The binder covers a mostly helical patch of YtrA, an HTH-type transcriptional repressor from Bacteroidales, with a little loop at its edges. The binder is a 120-residue nanobody, numbered sequentially along its chain rather than by an antibody scheme. All structures and outcomes here are computed, and no experiment supports the predicted interface quality.

Target sequence, possibly a single domain: MNFKDGLPIYIQIAERLSDEILAGHYVADMRVPGIREYAALLEVNVNTAVKAFDQLASCGILYNKRGLGYFVANEAKTLILETRRKNFFENDVPEFFKQIRLLAITPEELEKIFDQYLP

Starting nanobody: QVQLQESGGGLVQPGGSLRLSCAASGSVFNIVVMGWYRQTPGNQRELVATISYSGITDYADSLKGRFTISRENAENTVYLQMNSLKPEDTAIYYCKYFIRQRNGRIEGYWGQGTQVTVSS

In silico complex, binder last:
């Protein structure tokens, strides 16, 4: 797995697993790969994968059954999407509109871009 | 302390309707997701529906179309409208709230449950 600079690797691992859940590869109450197995698959340090799984569990996306591993929570899709919306509106949108102002991009230009990318 | 109060359960005839509500009070700062679950004797609790604070919904496939989840954020209340009720909908219905704590951790809180009985 190729990782982006400027974002912690464990966050990127957590986001990848979240994307796989949103895509339906792992459904509610399904077991996800174990931490060591997933670390090997992505060619990352096991401790980094532990941190990623801890993040997902602390957000309620995964739950642990002792001796059996990690499983997808029933609420996982809703939790993932709500958390991403909050981050988008709190962080990405302000930065986007900062650039819009600096580049003097007009509402009309934005409407054309919207029509082009969001059918 | 977070306290959840379900209401709206009871006895109803097949084909009837009920509206469940669940109000949260106490230390309710950052609600992320609310949900309804149900449980029959001898079985695990099963998901009925979830709704996020912003209104994103998800339903159990078998219940889609008959049940509608909604929320009132100003009242910290989640609702479940149940229409066209069948005897197999008889269960204890539980609400659950997912709340982001100040340390960033999301914690789940269960209500006590309300009985729904569908019979002639």
């Amino acid at each position: 797995m190729n990782f982006k600079d400027g974002l912690p690797i464990y966050i990127q691992i957590a986001e990848r697993l979240s994307d796989e859940i949103l895509a339906g590869h792992y459904v509610a109450d399904m077991r996800v790969p174990g931490i060591r197995e997933y670390a090997a698959l992505l060619e990352v340090n096991v401790n980094t994968a532990v941190k990623a799984f801890d993040q997902l569990a602390s957000c309620g996306i995964l739950y642990n059954k002792r001796g059996l591993g990690y499983f997808v929570a029933n609420e996982a899709k809703t939790l993932i999407l709500e958390t991403r919306r909050k981050n988008f509106f709190e962080n990405d949108v302000p930065e986007f509109f900062k650039q819009i102002r600096l580049l003097a991009i007009t509402p009309e230009e934005l409407e054309k871009i919207f029509d082009q990318y969001l059918p | 302390q977070v306290q959840l109060q379900e209401s709206g359960g009871g006895l109803v005839q097949p084909g009837g309707s009920l509206r469940l509500s669940c109000a949260a009070s106490g230390s309710v700062f950052n609600i992320v997701v609310m949900g309804w679950y149900r449980q029959t004797p001898g079985n695990q609790r099963e998901l009925v529906a979830t709704i996020s604070y912003s209104g994103i919904t998800d339903y159990a496939d078998s219940l889609k179309g008959r049940f509608t989840i909604s929320r009132e954020n100003a009242e910290n209340t989640v609702y479940l409208q149940m229409n066209s009720l069948k005897p197999e909908d008889t269960a204890i219905y539980y609400c659950k709230y997912f709340i982001r704590q100040r340390n960033g951790r999301i914690e789940g809180y269960w209500g006590q449950g309300t009985q729904v009985t569908v019979s002639s």

On the target, one helix presents Glu75, Thr78, Leu79, Leu81, Glu82 and Arg85, with Asn74 in the preceding loop and Ser58 and Cys59 nearby. The nanobody meets this surface with its three binding loops (CDR1, CDR2 and CDR3) and framework residues Tyr37 and Leu47. Each step makes substitutions in the reference, the best design so far, and is compared with it.

## Step 1: CDR2 and CDR3

What does Ile51→Asn/Ser52→Arg/Ile56→Tyr/Phe98→Lys do to the starting design?

Prediction: It underperforms badly in silico and cannot be placed reliably on the target. In the reference, Ser52 hydrogen-bonds to target Glu82, Ile56 rests against Leu81 and Arg85, Phe98 covers Glu75 and Leu79, and Ile51 grazes Thr78. With all four changed together, none can be singled out.

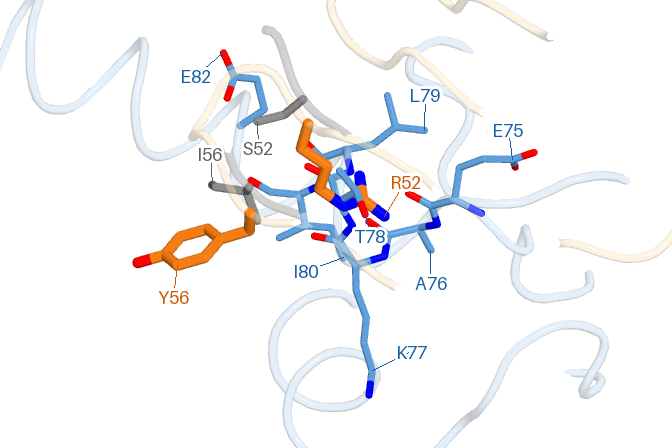
Ile56→Tyr and Ser52→Arg laid onto the reference pose near Thr78, Leu79 and Glu82, with old side chains gray, new ones orange and target residues blue. Dashes in these pictures mark polar contacts in a single prediction; the description keeps to bonds found in a majority of the models.

## Step 2: Position 56

How does Ile56→Arg fare in CDR2?

Prediction: A far weaker binder is expected, with no dependable pose. Isoleucine offers a nonpolar surface to target Leu81 and Arg85. Arginine probably suits the leucine poorly and brings like charges together near Arg85.

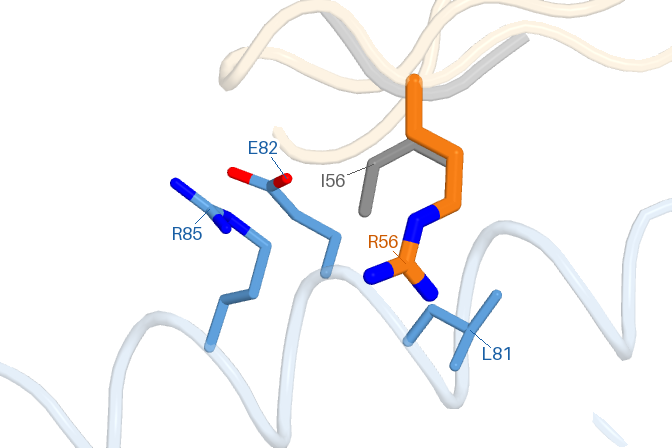
Ile56→Arg laid onto the reference pose beside Leu81, Glu82 and Arg85.

## Step 3: Position 51

What follows from Ile51→Gln, also in CDR2?

Prediction: The variant is a poorer predicted binder. Isoleucine only brushes target Thr78, and glutamine keeps no lasting contact. So small a difference explains little; the isoleucine may instead support the loop from within.

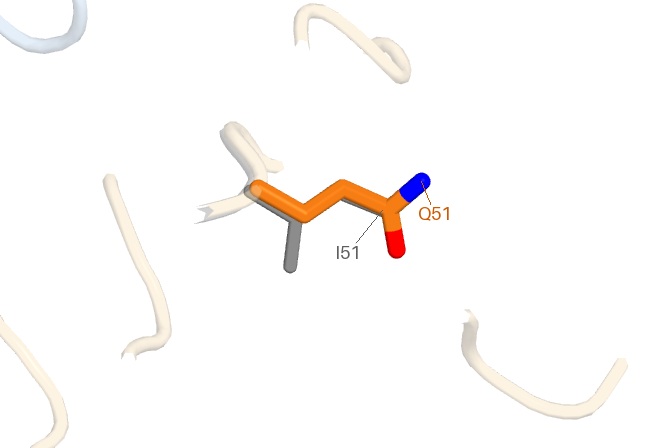
Ile51→Gln, with no target residue close enough to draw.

## Step 4: Position 102

What is the effect of Arg102→Lys in CDR3?

Prediction: It outperforms the starting design in silico and becomes the reference. Both side chains are positively charged and neither consistently touches the target, so the contacts do not explain the gain.

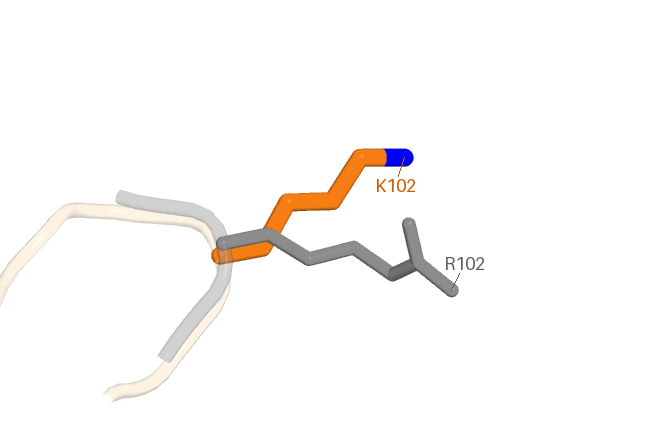
Arg102→Lys, with no target residue within drawing range.

## Step 5: CDR2 and position 106

How does Thr50→Ala/Ser52→Pro/Tyr53→Pro/Ile106→Trp compare?

Prediction: This is a much poorer predicted binder, and its placement is uncertain. Thr50 and Ser52 lose the hydroxyls that bond to target Thr78 and Glu82, and adjacent prolines could distort CDR2. Tryptophan also adds bulk where Ile106 meets Cys59 and Leu79. Any of these might contribute.

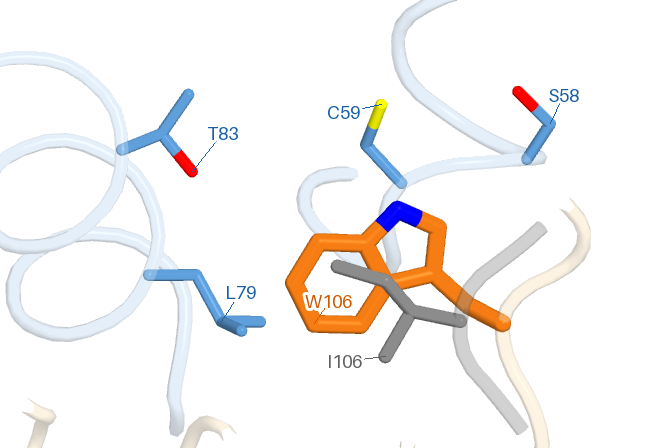
Ile106→Trp laid onto the reference pose near Ser58, Cys59, Leu79 and Thr83.

## Step 6: All three loops

What happens with Val33→Met/Ser52→Tyr/Tyr53→Asn/Ile106→Asn?

Prediction: The design falls far below the reference in silico and yields no trustworthy pose. Larger side chains replace Val33, which sits on target Thr78 and Leu79, and Ser52, the partner of Glu82. The nonpolar Ile106 turns polar. Crowding and lost hydrophobic contact are plausible but cannot be separated.

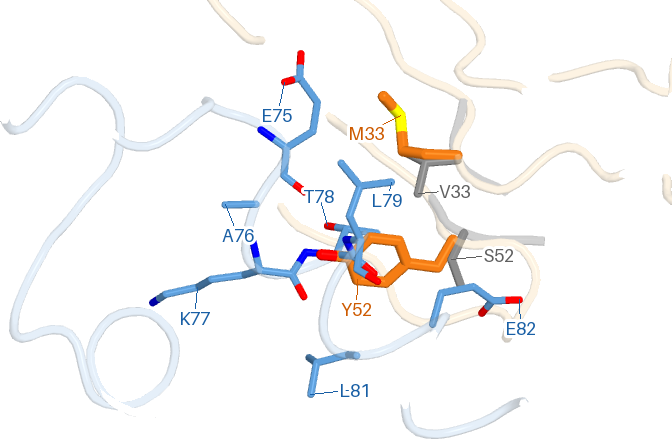
Ser52→Tyr and Val33→Met laid onto the reference pose near Thr78, Leu79 and Glu82.

## Step 7: Position 98

Where does Phe98→Leu, in CDR3, leave the design?

Prediction: It is expected to be a stronger binder and takes over as the reference. Leucine lies against target Glu75 and Leu79 as phenylalanine does, and binder Lys96 gains a salt bridge to Glu75. The smaller side chain may make room for that pairing, apparently outweighing the lost contacts of Val32 with Glu82 and Ile106 with Leu79.

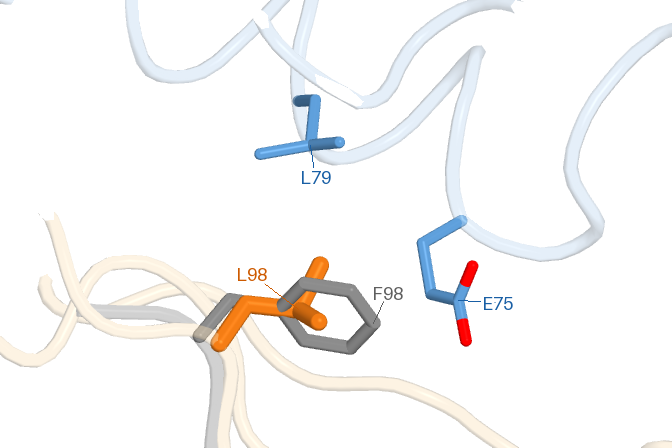
Phe98→Leu beside Glu75 and Leu79.

## Step 8: Position 53

What comes of Tyr53→Phe in CDR2?

Prediction: The two designs perform about equally in silico, so tyrosine stays. Either ring only skims target Glu82, which suggests that the hydroxyl adds little.

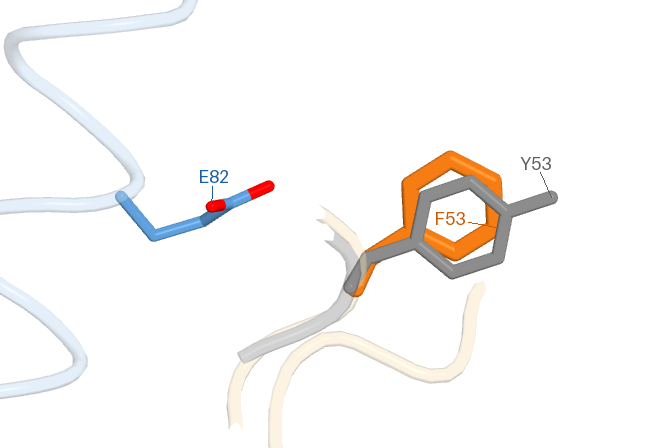
Tyr53→Phe near Glu82.

## Step 9: CDR2 and CDR3

What does Thr50→Asn/Ile56→Tyr/Leu98→Ile/Arg105→His bring?

Prediction: The combination underperforms in silico. Position 50 trades its hydrogen bond to target Thr78 for one to the Asn74 backbone, and Tyr56 touches Thr78 and Leu81 instead of Leu81 and Arg85. Ile98 and His105 keep their predecessors' contacts, and Val32 regains Glu82. The CDR2 shifts could be responsible, but neither is isolated.

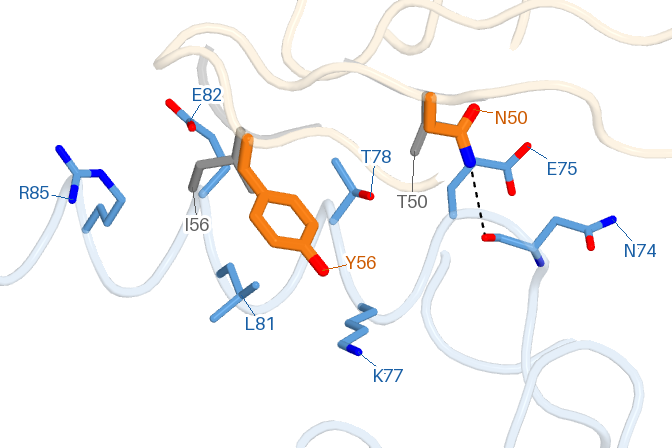
Ile56→Tyr and Thr50→Asn near Asn74, Thr78, Leu81 and Arg85.

## Step 10: Position 52

How does Ser52→Arg behave by itself?

Prediction: It is expected to be a much weaker binder, with no reliable placement. Arginine could in principle pair with target Glu82, but serine already hydrogen-bonds to it at close range, probably leaving no room for a long side chain. This substitution could also account for step 1, though the others there may contribute.

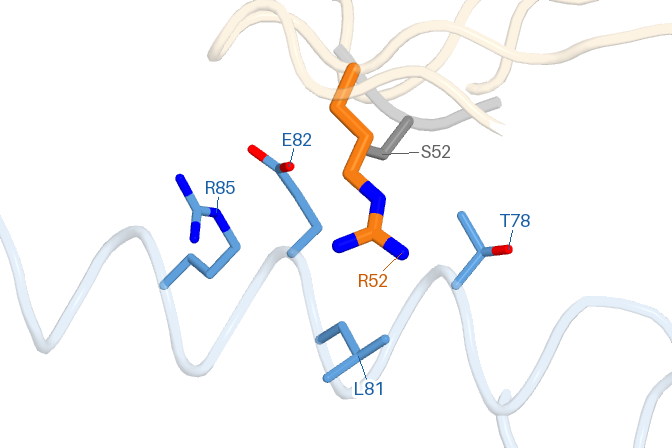
Ser52→Arg near Thr78, Leu81, Glu82 and Arg85.

## Step 11: Position 54

What does Ser54→Gly do in CDR2?

Prediction: Predicted binding is essentially unchanged, and serine is retained. The side-chain hydrogen bond to target Glu82 disappears while the backbone one survives, so the backbone seems to supply what matters here.

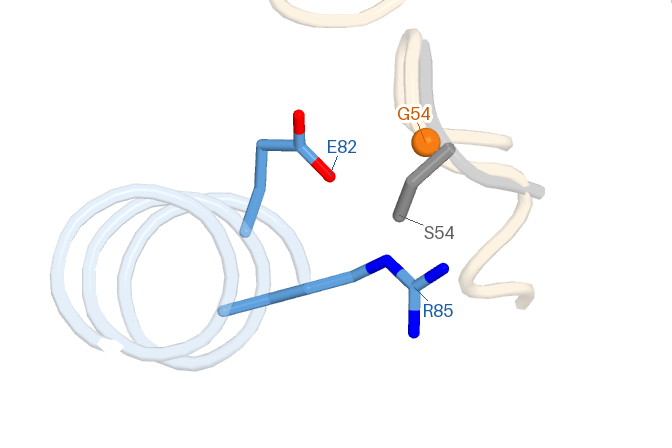
Ser54→Gly beside Glu82 and Arg85.

## Step 12: Position 53

What results from Tyr53→Gln?

Prediction: The variant is level with the reference in silico and is not adopted. Glutamine grazes target Glu82 just as tyrosine does, so an aromatic ring appears unnecessary.

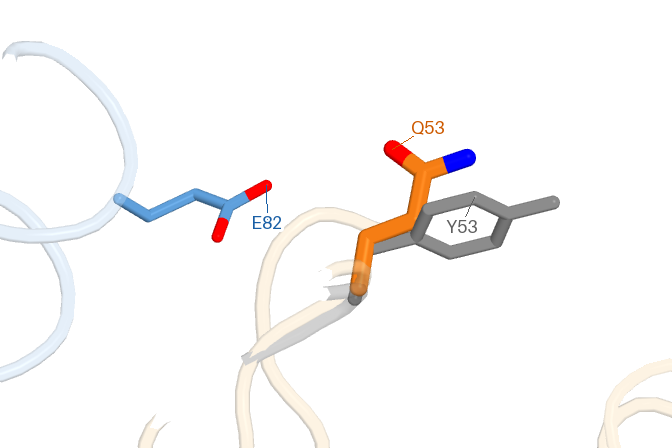
Tyr53→Gln near Glu82.

## Step 13: Position 98

How does the design respond to Leu98→Asp?

Prediction: It becomes a far poorer predicted binder. Leucine's contacts with target Glu75 and Leu79 give way to a negative charge close to Glu75. Repulsion and the loss of nonpolar cover for Leu79 probably act together.

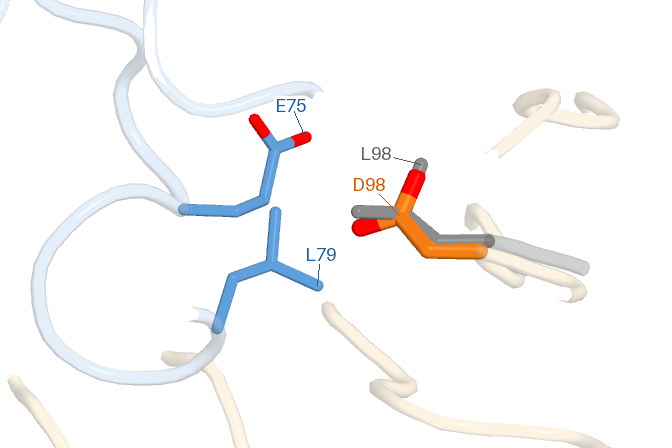
Leu98→Asp beside Glu75 and Leu79.

## Step 14: Position 105

What is the outcome of Arg105→Gln in CDR3?

Prediction: Expected binding stays about the same, and the reference stands. Arginine leans on target Ser58, whereas glutamine hardly reaches it. Neither that contact nor the positive charge seems important.

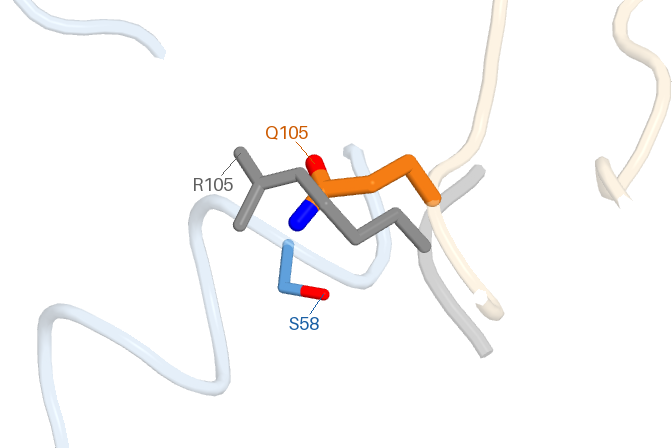
Arg105→Gln near Ser58.

## Step 15: Position 53

How does Tyr53→His compare?

Prediction: It roughly matches the reference in silico, so tyrosine remains. Histidine makes the same glancing contact with target Glu82 as tyrosine, phenylalanine and glutamine, consistent with a tolerant position at the rim.

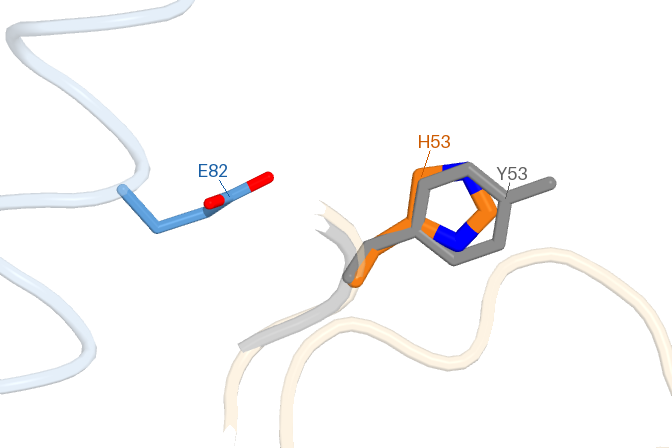
Tyr53→His near Glu82.

## Step 16: Position 50 and CDR3

What happens with Thr50→Asn/Arg100→Met/Arg105→Gln/Ile106→Val?

Prediction: This is a better predicted binder, and all four substitutions enter the reference. Asn50 keeps the hydrogen bond to target Thr78 and adds one to the Asn74 backbone. Val106 preserves the backbone bond to Ser58 and the contact with Cys59. Met100 loses a faint touch on Thr83, and Gln105 loosens from Ser58.

The extra bond may help, as may shedding Arg100, which lies near target Lys86 in the starting design. No single substitution can be credited: Gln105 alone is neutral, and Asn50 also appears in step 9, where it misses Thr78.

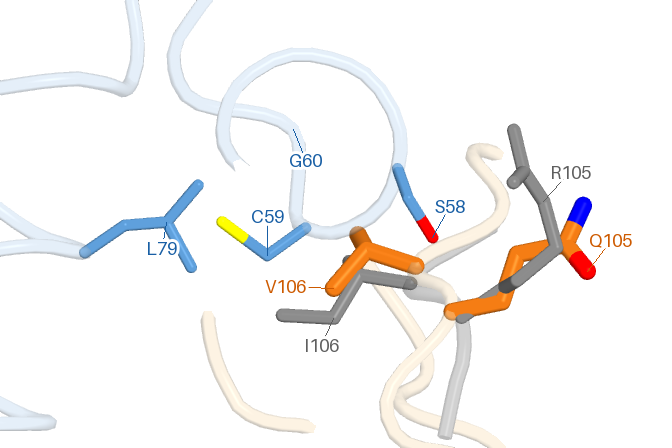
Ile106→Val and Arg105→Gln near Ser58, Cys59, Gly60 and Leu79.

## Step 17: Position 52

What does Ser52→Thr do?

Prediction: A weaker binder is expected. Threonine keeps the hydrogen bond to target Glu82 and now touches Thr78, while binder Val33 loses its contact with Thr78. Even one added methyl group seems to crowd this spot.

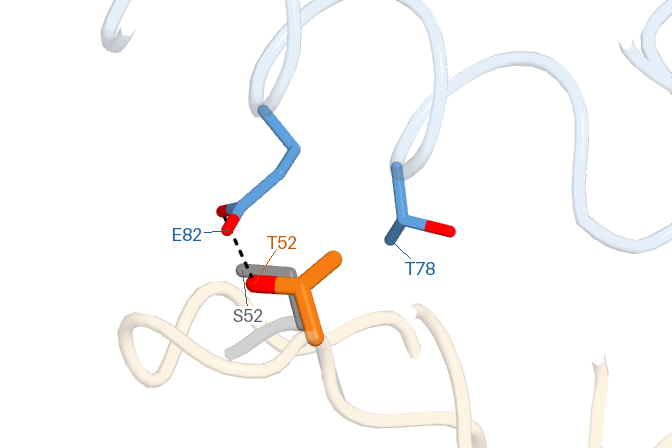
Ser52→Thr beside Thr78 and Glu82.

## Step 18: Position 50

What follows from Asn50→Tyr?

Prediction: It underperforms by a wide margin in silico. The ring lies against target Asn74 and Glu75, but the hydrogen bonds to Thr78 and the Asn74 backbone vanish. Binder Val33 loses Glu75 and Leu47 loses Asn74, and a new bond from Asn30 to target Lys86 does not compensate. The bulky ring probably shifts the fit.

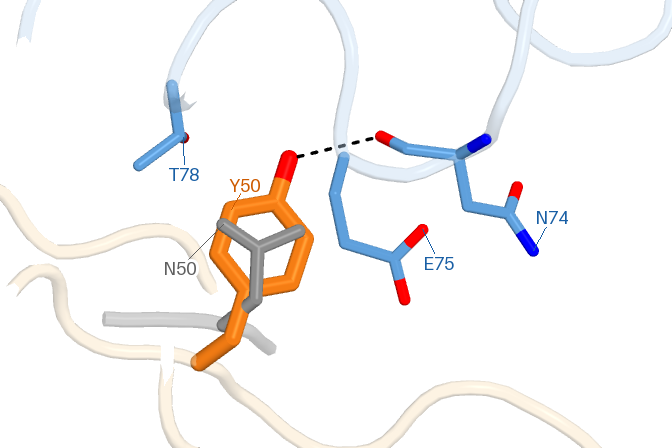
Asn50→Tyr near Asn74, Glu75 and Thr78.

## The resulting design

The best design comes from step 16 and carries Thr50→Asn/Phe98→Leu/Arg100→Met/Arg102→Lys/Arg105→Gln/Ile106→Val. It is a far better predicted binder than the start, with a confidently modelled interface.

Final nanobody: QVQLQESGGGLVQPGGSLRLSCAASGSVFNIVVMGWYRQTPGNQRELVANISYSGITDYADSLKGRFTISRENAENTVYLQMNSLKPEDTAIYYCKYLIMQKNGQVEGYWGQGTQVTVSS

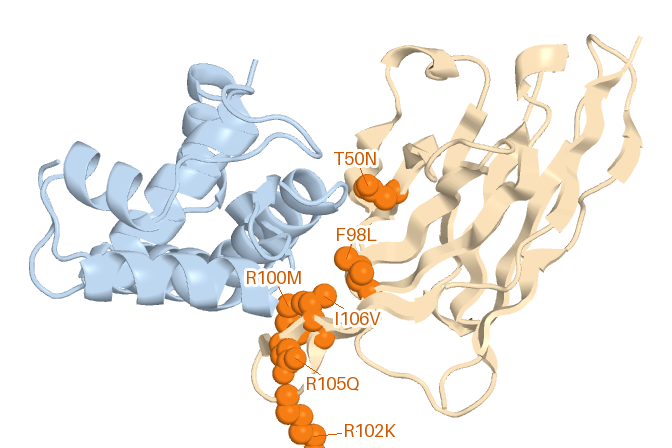
The whole final complex, with the target pale blue, the binder pale orange and side chains that differ from the start as orange spheres.

## What this target wants

The predictions favor compact side chains along the helix from Glu75 to Arg85. At target Glu82, they favor serine at binder position 52, supported by the backbone of 54. Position 50 suits a modest hydrogen-bonding residue, with asparagine reaching both Thr78 and Asn74 in the best design.

Nonpolar contact comes from binder Val32, Val33 and Leu98 around target Leu79, and from Ile56 at Leu81. Target Glu75 takes a salt bridge from Lys96 and a hydrogen bond from Tyr37, while Leu47 rests on Asn74. At the edge, Val106 bonds to Ser58 through its backbone and touches Cys59. Side chains at 53, 54 and 105 tolerate the single substitutions tried.

The predictions argue against anything larger than serine at 52, tyrosine at 50, glutamine in place of Ile51, arginine at 56 near the target's Arg85, and a negative charge at 98 beside its Glu75.